Antibody Fv design against a transposase

Target sequence (transposase, possibly a single domain): MNHQHQDERFRIREAMDRLLAGQATTSNGSLTVVALAVEAGVHRMALQRRHADLKNEFYERVRNETQQIPETERRLRETVTKLRKTLANKEAELEELRQRVTLLTLAGAVLTQKKDPTPEPPPAPDNVVPFRPSSC

Starting Fv: VH: EVQLQESGAELMKPGASVKISCKATGYIFTYDALEWIKQRPGHSLEWIGEIEPEDGTAYYNEKVKGKVTFTADASSNTAYMQLSSLTSEDSAVYYCARLDGDGDYWGQGTTLTVSS VL: DIELTQSPATLSVTPGDSVSLSCRASQSVYDDLHWYQQKSHESPRLLIKYADELASGIPSRFSGSGSGTDFTLSINSVETEDFGVYFCQQDYGYELTFGGGTKLDIK

This is the structural model for those sequences.
């Protein structure tokens, strides 16, 4: 095991301790492998394959500590997890809608662009140009 | 004994949608990500993406963005891959897989045929 | 994307021969490279993990070497059950990628 892998294992263990203590620094504080990867600064596949034993240890610690937490705190943690998923889904929907608005705006600009000045227009108006409305 | 059992073969028309399932047994379903992998006849393996069943986080290959949606149902230990707007390019075998540090576990593959 | 290029595309050998299969990455993947075997109408089977670690249940005639960008799968004394297609796969990048495969055929 090379030095980089030993450093990763150390960071994962420290991140695990921070998350379980409610002391997240770089992640959203969820007790999930996604948050653990972010908190530890490691690639997700490093947790999934190379350090799978630490991933399994993390989830076992989460399960054990959740059973020892008062019911109201457990319910709140579950609610936070559900809300974070809902937020991520809504953010993805917003990004999709923003892209659609951009595409429609671009399409509208293309459709209306025929009346705009050309790179080399004549200086005098030779033809009647449709007058744009003063209000939109 | 870890097992991944995929849904049966599908014959679909262009433009349709299909949902392929992957039922996991023999391990704690929410502890491991599941990979989805495509193989067209005579071609190599192509990673489609993965889902983390614990929180539903999904990662997609950029080439399939907008075509594929992953979901997981922890109550049934089943992951799903939905393919939309099917074309003949989607005709392939689709695998679900658990790529683990101790060993890999692969489903048997789901053959999808898209033909007019 | 990290592109994996396998060579040769096809390798024809007689059982008992020793062979080496090459996989080259477009950028360093360190030791995050794995080798798979796929027989006709079967799911892939992991042979070598992390460039040189033999997967569980895989015969010792298989071995892997390399790091960074150049990787080799070696089969010492090919057996009839070894014919099929061999793929390399990396998971250093955000997206997992596979090589194009090397088909090992009976001569």
């Amino acid at each position: 095991m090379n030095h980089q892998h030993q450093d990763e294992r150390f960071r994962i263990r420290e991140a695990m301790d921070r998350l379980l203590a409610g002391q997240a620094t770089t992640s959203n504080g969820s007790l999930t492998v996604v948050a653990l990867a972010v908190e530890a600064g490691v690639h997700r596949m490093a947790l999934q394959r190379r350090h799978a034993d630490l991933k399994n240890e993390f989830y076992e610690r989460v399960r054990n500590e959740t059973q020892q937490i008062p019911e109201t705190e457990r319910r709140l943690r579950e609610t936070v997890t559900k809300l974070r998923k809902t937020l991520a889904n809504k953010e993805a929907e917003l990004e999709e809608l923003r892209q659609r608005v951009t595409l429609l705006t671009l399409a509208g600009a293309v459709l209306t662009q025929k009346k705009d000045p050309t790179p080399e227009p004549p200086p005098a108006p030779d033809n009647v140009v449709p007058f744009r409305p003063s209000s939109c | 004994e870890v097992q991944l059992q995929e849904s049966g073969a599908e014959l679909m028309k262009p433009g349709a949608s299909v949902k392929i399932s992957c039922k996991a047994t023999g391990y704690i379903f929410t502890y491991d990500a599941l990979e989805w992998i495509k193989q067209r006849p005579g071609h190599s393996l192509e990673w489609i993406g993965e889902i983390e069943p614990e929180d539903g986080t999904a990662y997609y290959n950029e080439k399939v963005k907008g075509k594929v949606t992953f979901t997981a149902d922890a109550s049934s230990n089943t992951a799903y891959m939905q393919l939309s707007s099917l074309t003949s390019e989607d005709s392939a075998v689709y695998y679900c897989a658990r790529l683990d540090g101790d060993g890999d576990y692969w489903g048997q593959g789901t053959t999808l045929t898209v033909s007019s | 994307d990290i592109e994996l290029t396998q060579s040769p595309a096809t390798l024809s050998v007689t059982p008992g021969d020793s062979v080496s299969l090459s996989c080259r990455a477009s950028q360093s993947v360190y030791d995050d490279l794995h080798w798979y075997q796929q027989k006709s109408h079967e799911s892939p089977r992991l042979l070598i993990k992390y460039a040189d670690e033999l997967a569980s249940g895989i015969p010792s005639r298989f071995s892997g070497s390399g790091s960074g960008t150049d990787f080799t799968l070696s089969i010492n004394s090919v057996e009839t059950e070894d014919f099929g297609v061999y793929f390399c796969q990396q998971d250093y990048g955000y997206e997992l990628t596979f090589g194009g495969g090397t088909k090992l055929d009976i001569k």

The site centers on target residues His43, Arg44 and Met45 in a loop, followed by Gln48, Arg49 and Arg50 in a helix. Thr32, Val34, Lys55 and Tyr59 extend it. The surface is rich in positive charge, which the starting Fv meets with acidic side chains.

Binder residues carry the prefix H: (heavy chain) or L: (light chain), and target residues have none. Numbering is sequential along each chain. All structures and outcomes here are computed predictions, not laboratory measurements.

1. After H:E52Q/L:D91W, the binder is predicted to bind tighter than the starting Fv. In CDR-L3, L:Asp91 forms a salt bridge with Arg49, whereas tryptophan lies against Met45, Arg49 and Arg50. A broad aromatic ring generally suits methionine and the flat ends of arginines. In CDR-H2, H:Gln52 drops a charge and keeps the contact with Val34. Nearby, H:Glu54 gains a hydrogen bond to the Val33 backbone, while H:Tyr31 loses its bonds to Lys55 and Glu60. Neither edit can be credited alone, and both enter the working design.

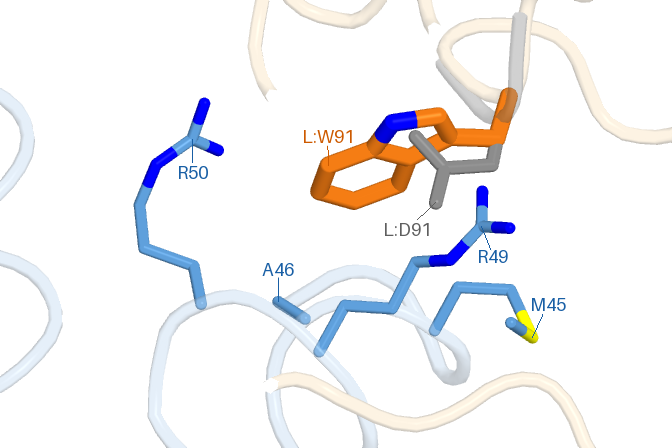
L:D91W with target Met45, Ala46, Arg49 and Arg50, showing the old side chain in gray, the new one in orange and the target in blue. Only one of the repeated predictions is pictured each time, with dashes for its possible hydrogen bonds; the text counts only contacts that most of the models share.

2. The L:Y94L candidate's modelled grip on the target is looser than the working design's. L:Tyr94 in CDR-L3 makes a backbone hydrogen bond to Arg44, which leucine trades for contact with His43. The tyrosine side chain may hold the loop in the shape this bond needs, and it stays.

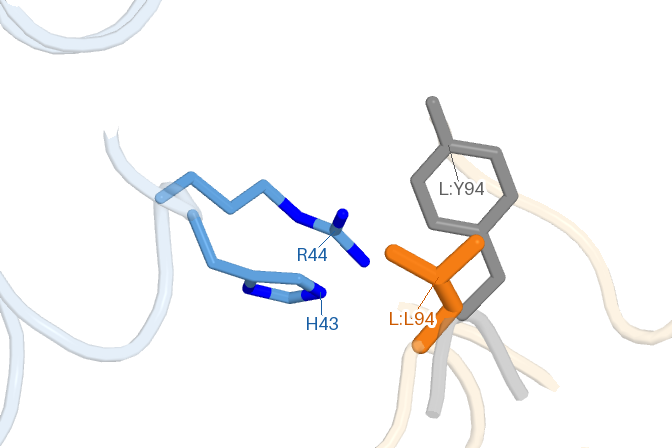
L:Y94L beside target His43 and Arg44.

3. Engineered into the working design, H:D104S/L:D32G greatly loosens predicted binding. H:Asp104 in CDR-H3 pairs with Arg49, and L:Asp32 in CDR-L1 with Arg50. Their small, neutral replacements make no lasting contact, and the Fv docks differently. Lost charge pairing is the likely cause, though each edit's share is unknown. Both are dropped.

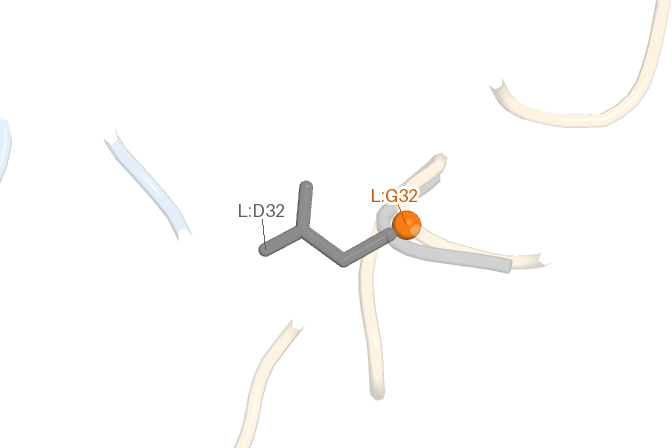
L:D32G, with the old binder overlaid on the new pose and no target residue near enough to draw.

4. Binding is computed for H:Y31F, which hurts it. H:Tyr31 in CDR-H1 rests against target Tyr59. Phenylalanine also reaches Thr32, Val33 and Phe58 and makes a main-chain hydrogen bond with Val33, but the Fv sits in a different orientation. The hydroxyl may favor the earlier arrangement, and a busier local interface need not be a better one. The edit is discarded.

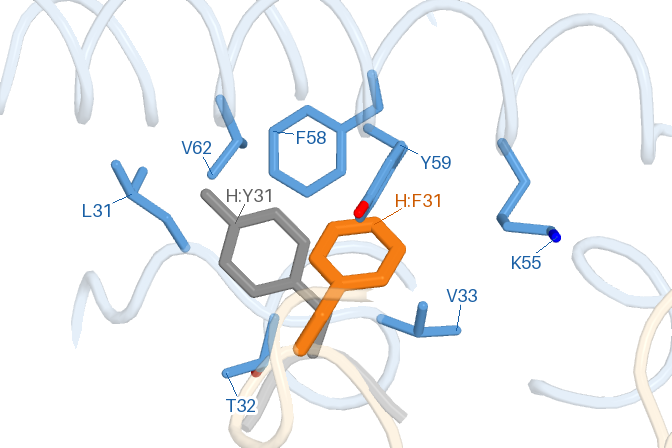
H:Y31F with target Leu31, Thr32, Val33, Lys55, Phe58, Tyr59 and Val62, the old binder overlaid on the new pose.

5. Predicted affinity for H:E54F/L:Y94H is severely compromised. H:Glu54 in CDR-H2 hydrogen-bonds to target Tyr59 and the Val33 backbone. Phenylalanine cannot replace those bonds and keeps only the Thr32 contact. L:His94 meets His43 and loses the bond to Arg44. The Fv shifts, and H:Asp32 and H:Leu99 lose their contacts with Gln48. Either edit could be responsible, and neither is kept.

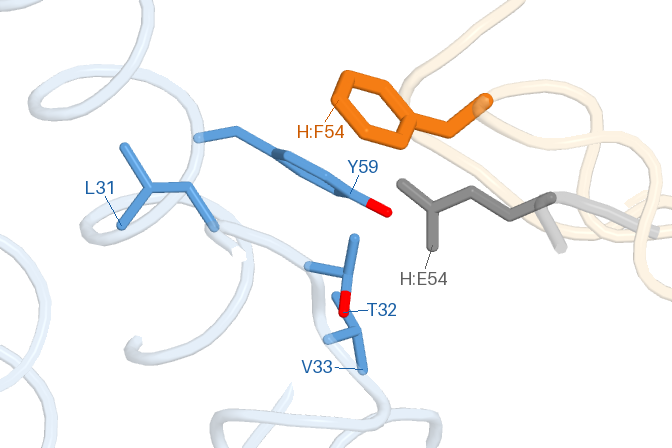
H:E54F with target Leu31, Thr32, Val33 and Tyr59.

6. When L:H34F/L:Y94D is introduced into the working design, predicted binding is weakened. In CDR-L1, L:Phe34 lies against Arg49 as the histidine does. L:Asp94, however, only grazes His43 and Arg44, without the backbone bond. New heavy-chain hydrogen bonds form to Gln48, Lys55 and Tyr59, but H:Ala33 loses its bond to Gln48. The loss at Arg44 echoes candidate 2, although L:H34F may also contribute. The pair is set aside.

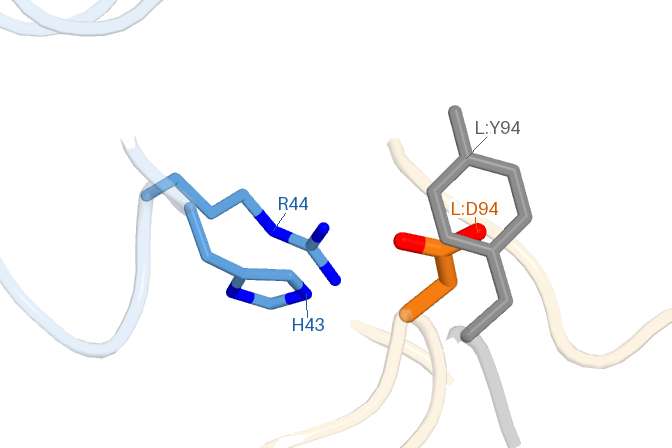
L:Y94D beside target His43 and Arg44.

7. After H:Y31I/H:G101E, the binder is expected to bind more loosely. Isoleucine gives up the contact with target Tyr59 and only brushes Lys55. H:Gly101 in CDR-H3 shares a main-chain hydrogen bond with Gln48, whereas glutamate just skims Ala52. The Fv shifts, and either loss could explain the result. The working design is unchanged.

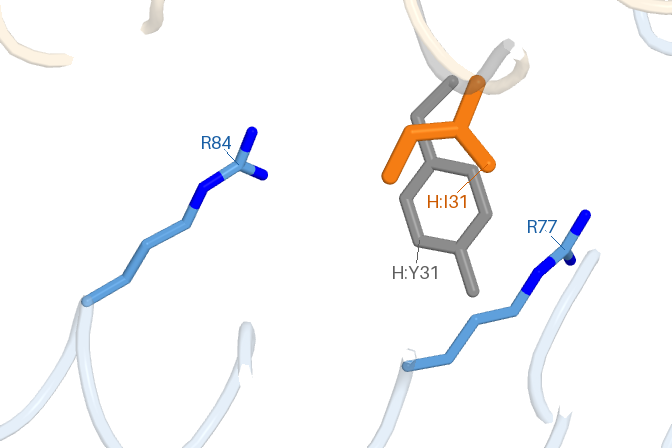
H:Y31I with target Arg77 and Arg84, the old binder overlaid on the new pose.

8. The H:E35Q/L:Y94G candidate's computed grip is far looser. Position H:35 in CDR-H1 has only marginal contact with Met45 before and after. L:Gly94 loses the bond to Arg44, perhaps because the loop lacks the tyrosine's support. The Fv moves, and H:Glu54 loses its bond to Val33 and its packing against target Tyr59. The two effects cannot be separated, and both edits are dropped.

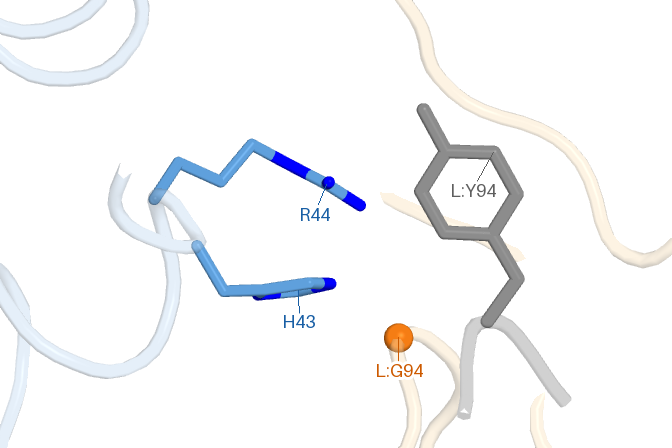
L:Y94G beside target His43 and Arg44.

9. Built into the working design, H:D55Y sharply loosens modelled binding. H:Asp55 in CDR-H2 lies at the fringe of Thr32 and Val34, and tyrosine finds no firm contact there. The Fv shifts, and neighboring H:Glu54 loses its bond to Val33. Added bulk or lost charge may disturb the loop, so even a peripheral residue can matter. Aspartate stays.

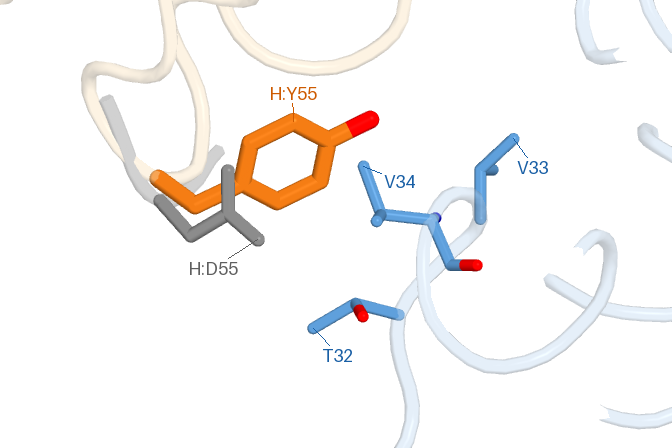
H:D55Y with target Thr32, Val33 and Val34.

10. Binding is modelled for H:G101L, which hurts it badly. With glycine, the main chain bonds to that of Gln48. With leucine, the Fv cannot be placed reliably, so its contacts are unknown. This stretch of CDR-H3 probably needs glycine's small size or unusual backbone angles, and glycine is retained.

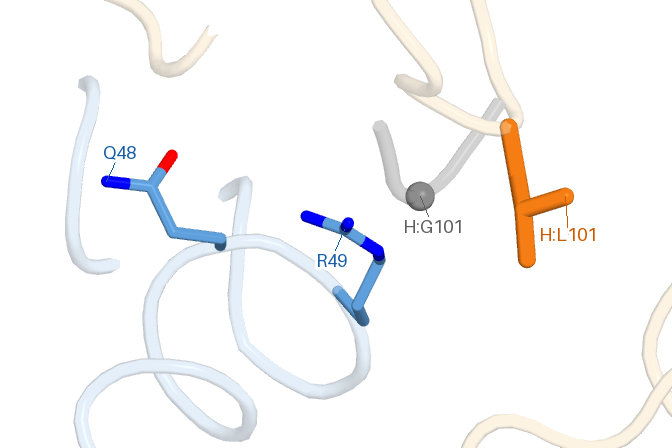
H:G101L with target Gln48 and Arg49.

11. Predicted affinity for H:Y31R is improved. Arginine lies against target Tyr59 just as tyrosine does, so the contacts do not explain the gain. A cation-aromatic attraction is one possibility, and a preference for a long side chain with a polar tip would also fit the phenylalanine and isoleucine results. The edit joins the working design.

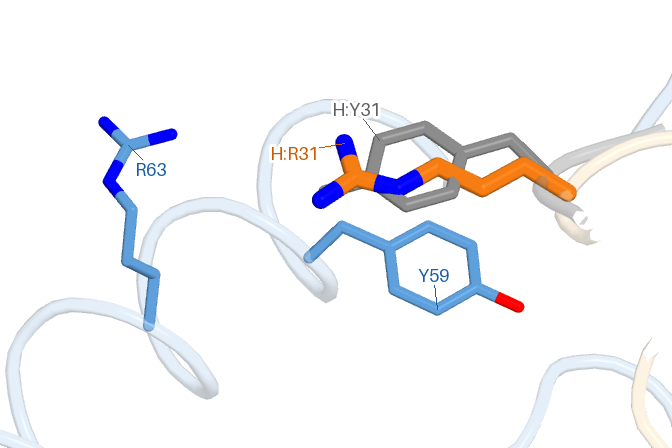
H:Y31R with target Tyr59 and Arg63.

12. When H:D100T is introduced, computed binding is improved. Both aspartate and threonine at this CDR-H3 position make only glancing contact with Gln48 and Arg49, so no salt bridge is sacrificed. Elsewhere, H:Arg31 gains a backbone hydrogen bond to Lys55. The benefit may be indirect, through the way the loops settle. The edit is carried forward.

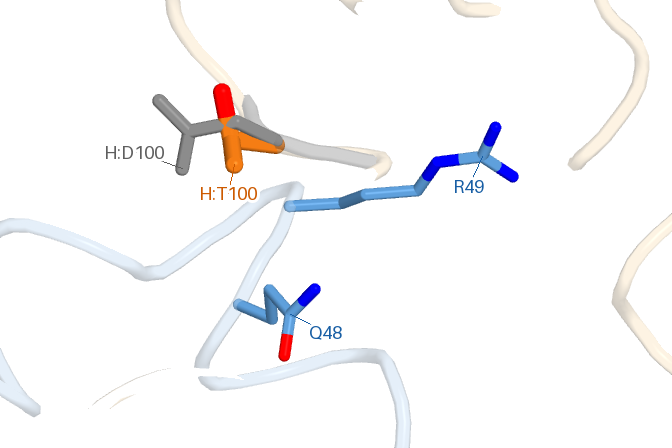
H:D100T with target Gln48 and Arg49, the old binder overlaid on the new pose.

13. After H:Q52L/H:G101S, the binder is predicted to bind far more loosely. In the working design, H:Gln52 touches Val34 and H:Gly101 bonds to Gln48, but this candidate yields no trustworthy arrangement to compare. The resemblance to candidate 10 suggests that even serine may not fit at H:101, though H:Q52L could also be responsible. Neither is kept.

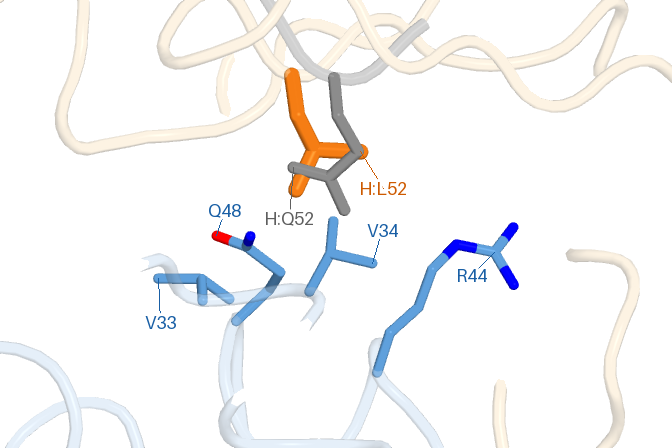
H:Q52L with target Val33, Val34, Arg44 and Gln48.

14. The H:A33S candidate's predicted grip is about the same as before. In CDR-H1, serine keeps alanine's backbone hydrogen bond to Gln48 and adds another through its hydroxyl. The new bond may only repay the cost of taking that hydroxyl out of water. The working design keeps alanine.

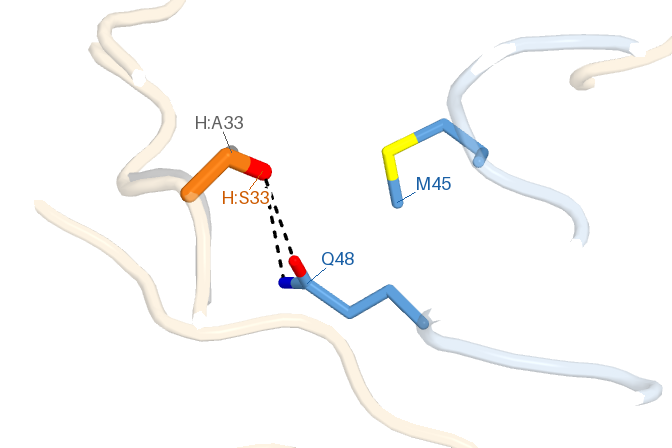
H:A33S with target Met45 and Gln48.

15. Engineered into the working design, H:L99V loosens predicted binding. H:Leu99 in CDR-H3 rests on Arg49 and makes a backbone hydrogen bond to Gln48. Valine touches Met45 and Arg49 but loses that bond, and L:Trp91 loses contact with Ala46 and Arg50. A shorter side chain branched close to the backbone may distort the center of the interface. Leucine stays.

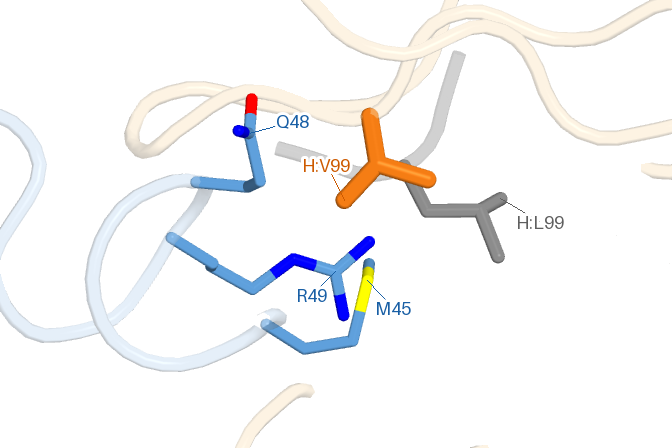
H:L99V with target Met45, Gln48 and Arg49.

The best design overall is candidate 12, which carries H:Y31R/H:E52Q/H:D100T/L:D91W. It is predicted to bind far better than the starting Fv, and its interface is modelled with confidence.

Final Fv: VH: EVQLQESGAELMKPGASVKISCKATGYIFTRDALEWIKQRPGHSLEWIGEIQPEDGTAYYNEKVKGKVTFTADASSNTAYMQLSSLTSEDSAVYYCARLTGDGDYWGQGTTLTVSS VL: DIELTQSPATLSVTPGDSVSLSCRASQSVYDDLHWYQQKSHESPRLLIKYADELASGIPSRFSGSGSGTDFTLSINSVETEDFGVYFCQQWYGYELTFGGGTKLDIK

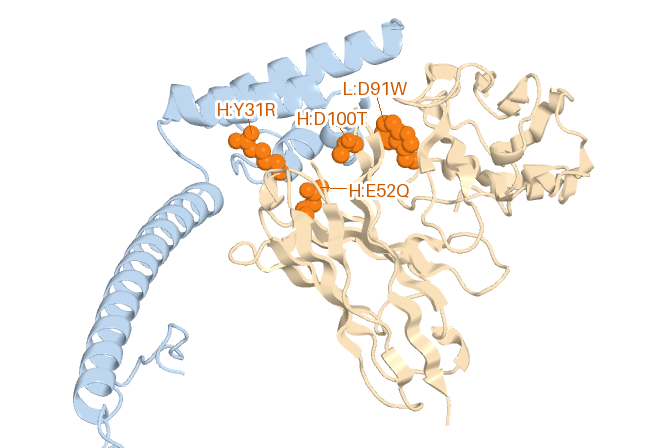
The final complex, with the target in pale blue, the binder in pale orange and the side chains that differ from the start as orange spheres.

The predictions favor a binder that places acidic side chains directly against the target's basic ones: H:Glu50 at Arg44, H:Asp104 at Arg49, L:Asp31 and L:Asp32 at Arg50, and H:Asp32 at Lys55. At H:100, where the acid has no such partner, neutral threonine does better. The favored design also lays tryptophan at L:91 across Met45, Arg49 and Arg50, a choice tested only together with glutamine at H:52. Around target Tyr59, it uses arginine at H:31 and a hydrogen-bonding glutamate at H:54.

Backbone hydrogen bonds also appear to carry the interface. The predictions favor tyrosine at L:94 for the bond to Arg44, and leucine at H:99, glycine at H:101 and alanine or serine at H:33 for those to Gln48. They disfavor bulk at H:101, tyrosine at H:55, phenylalanine at H:31, valine at H:99, and removing the acids at H:104 and L:32 together.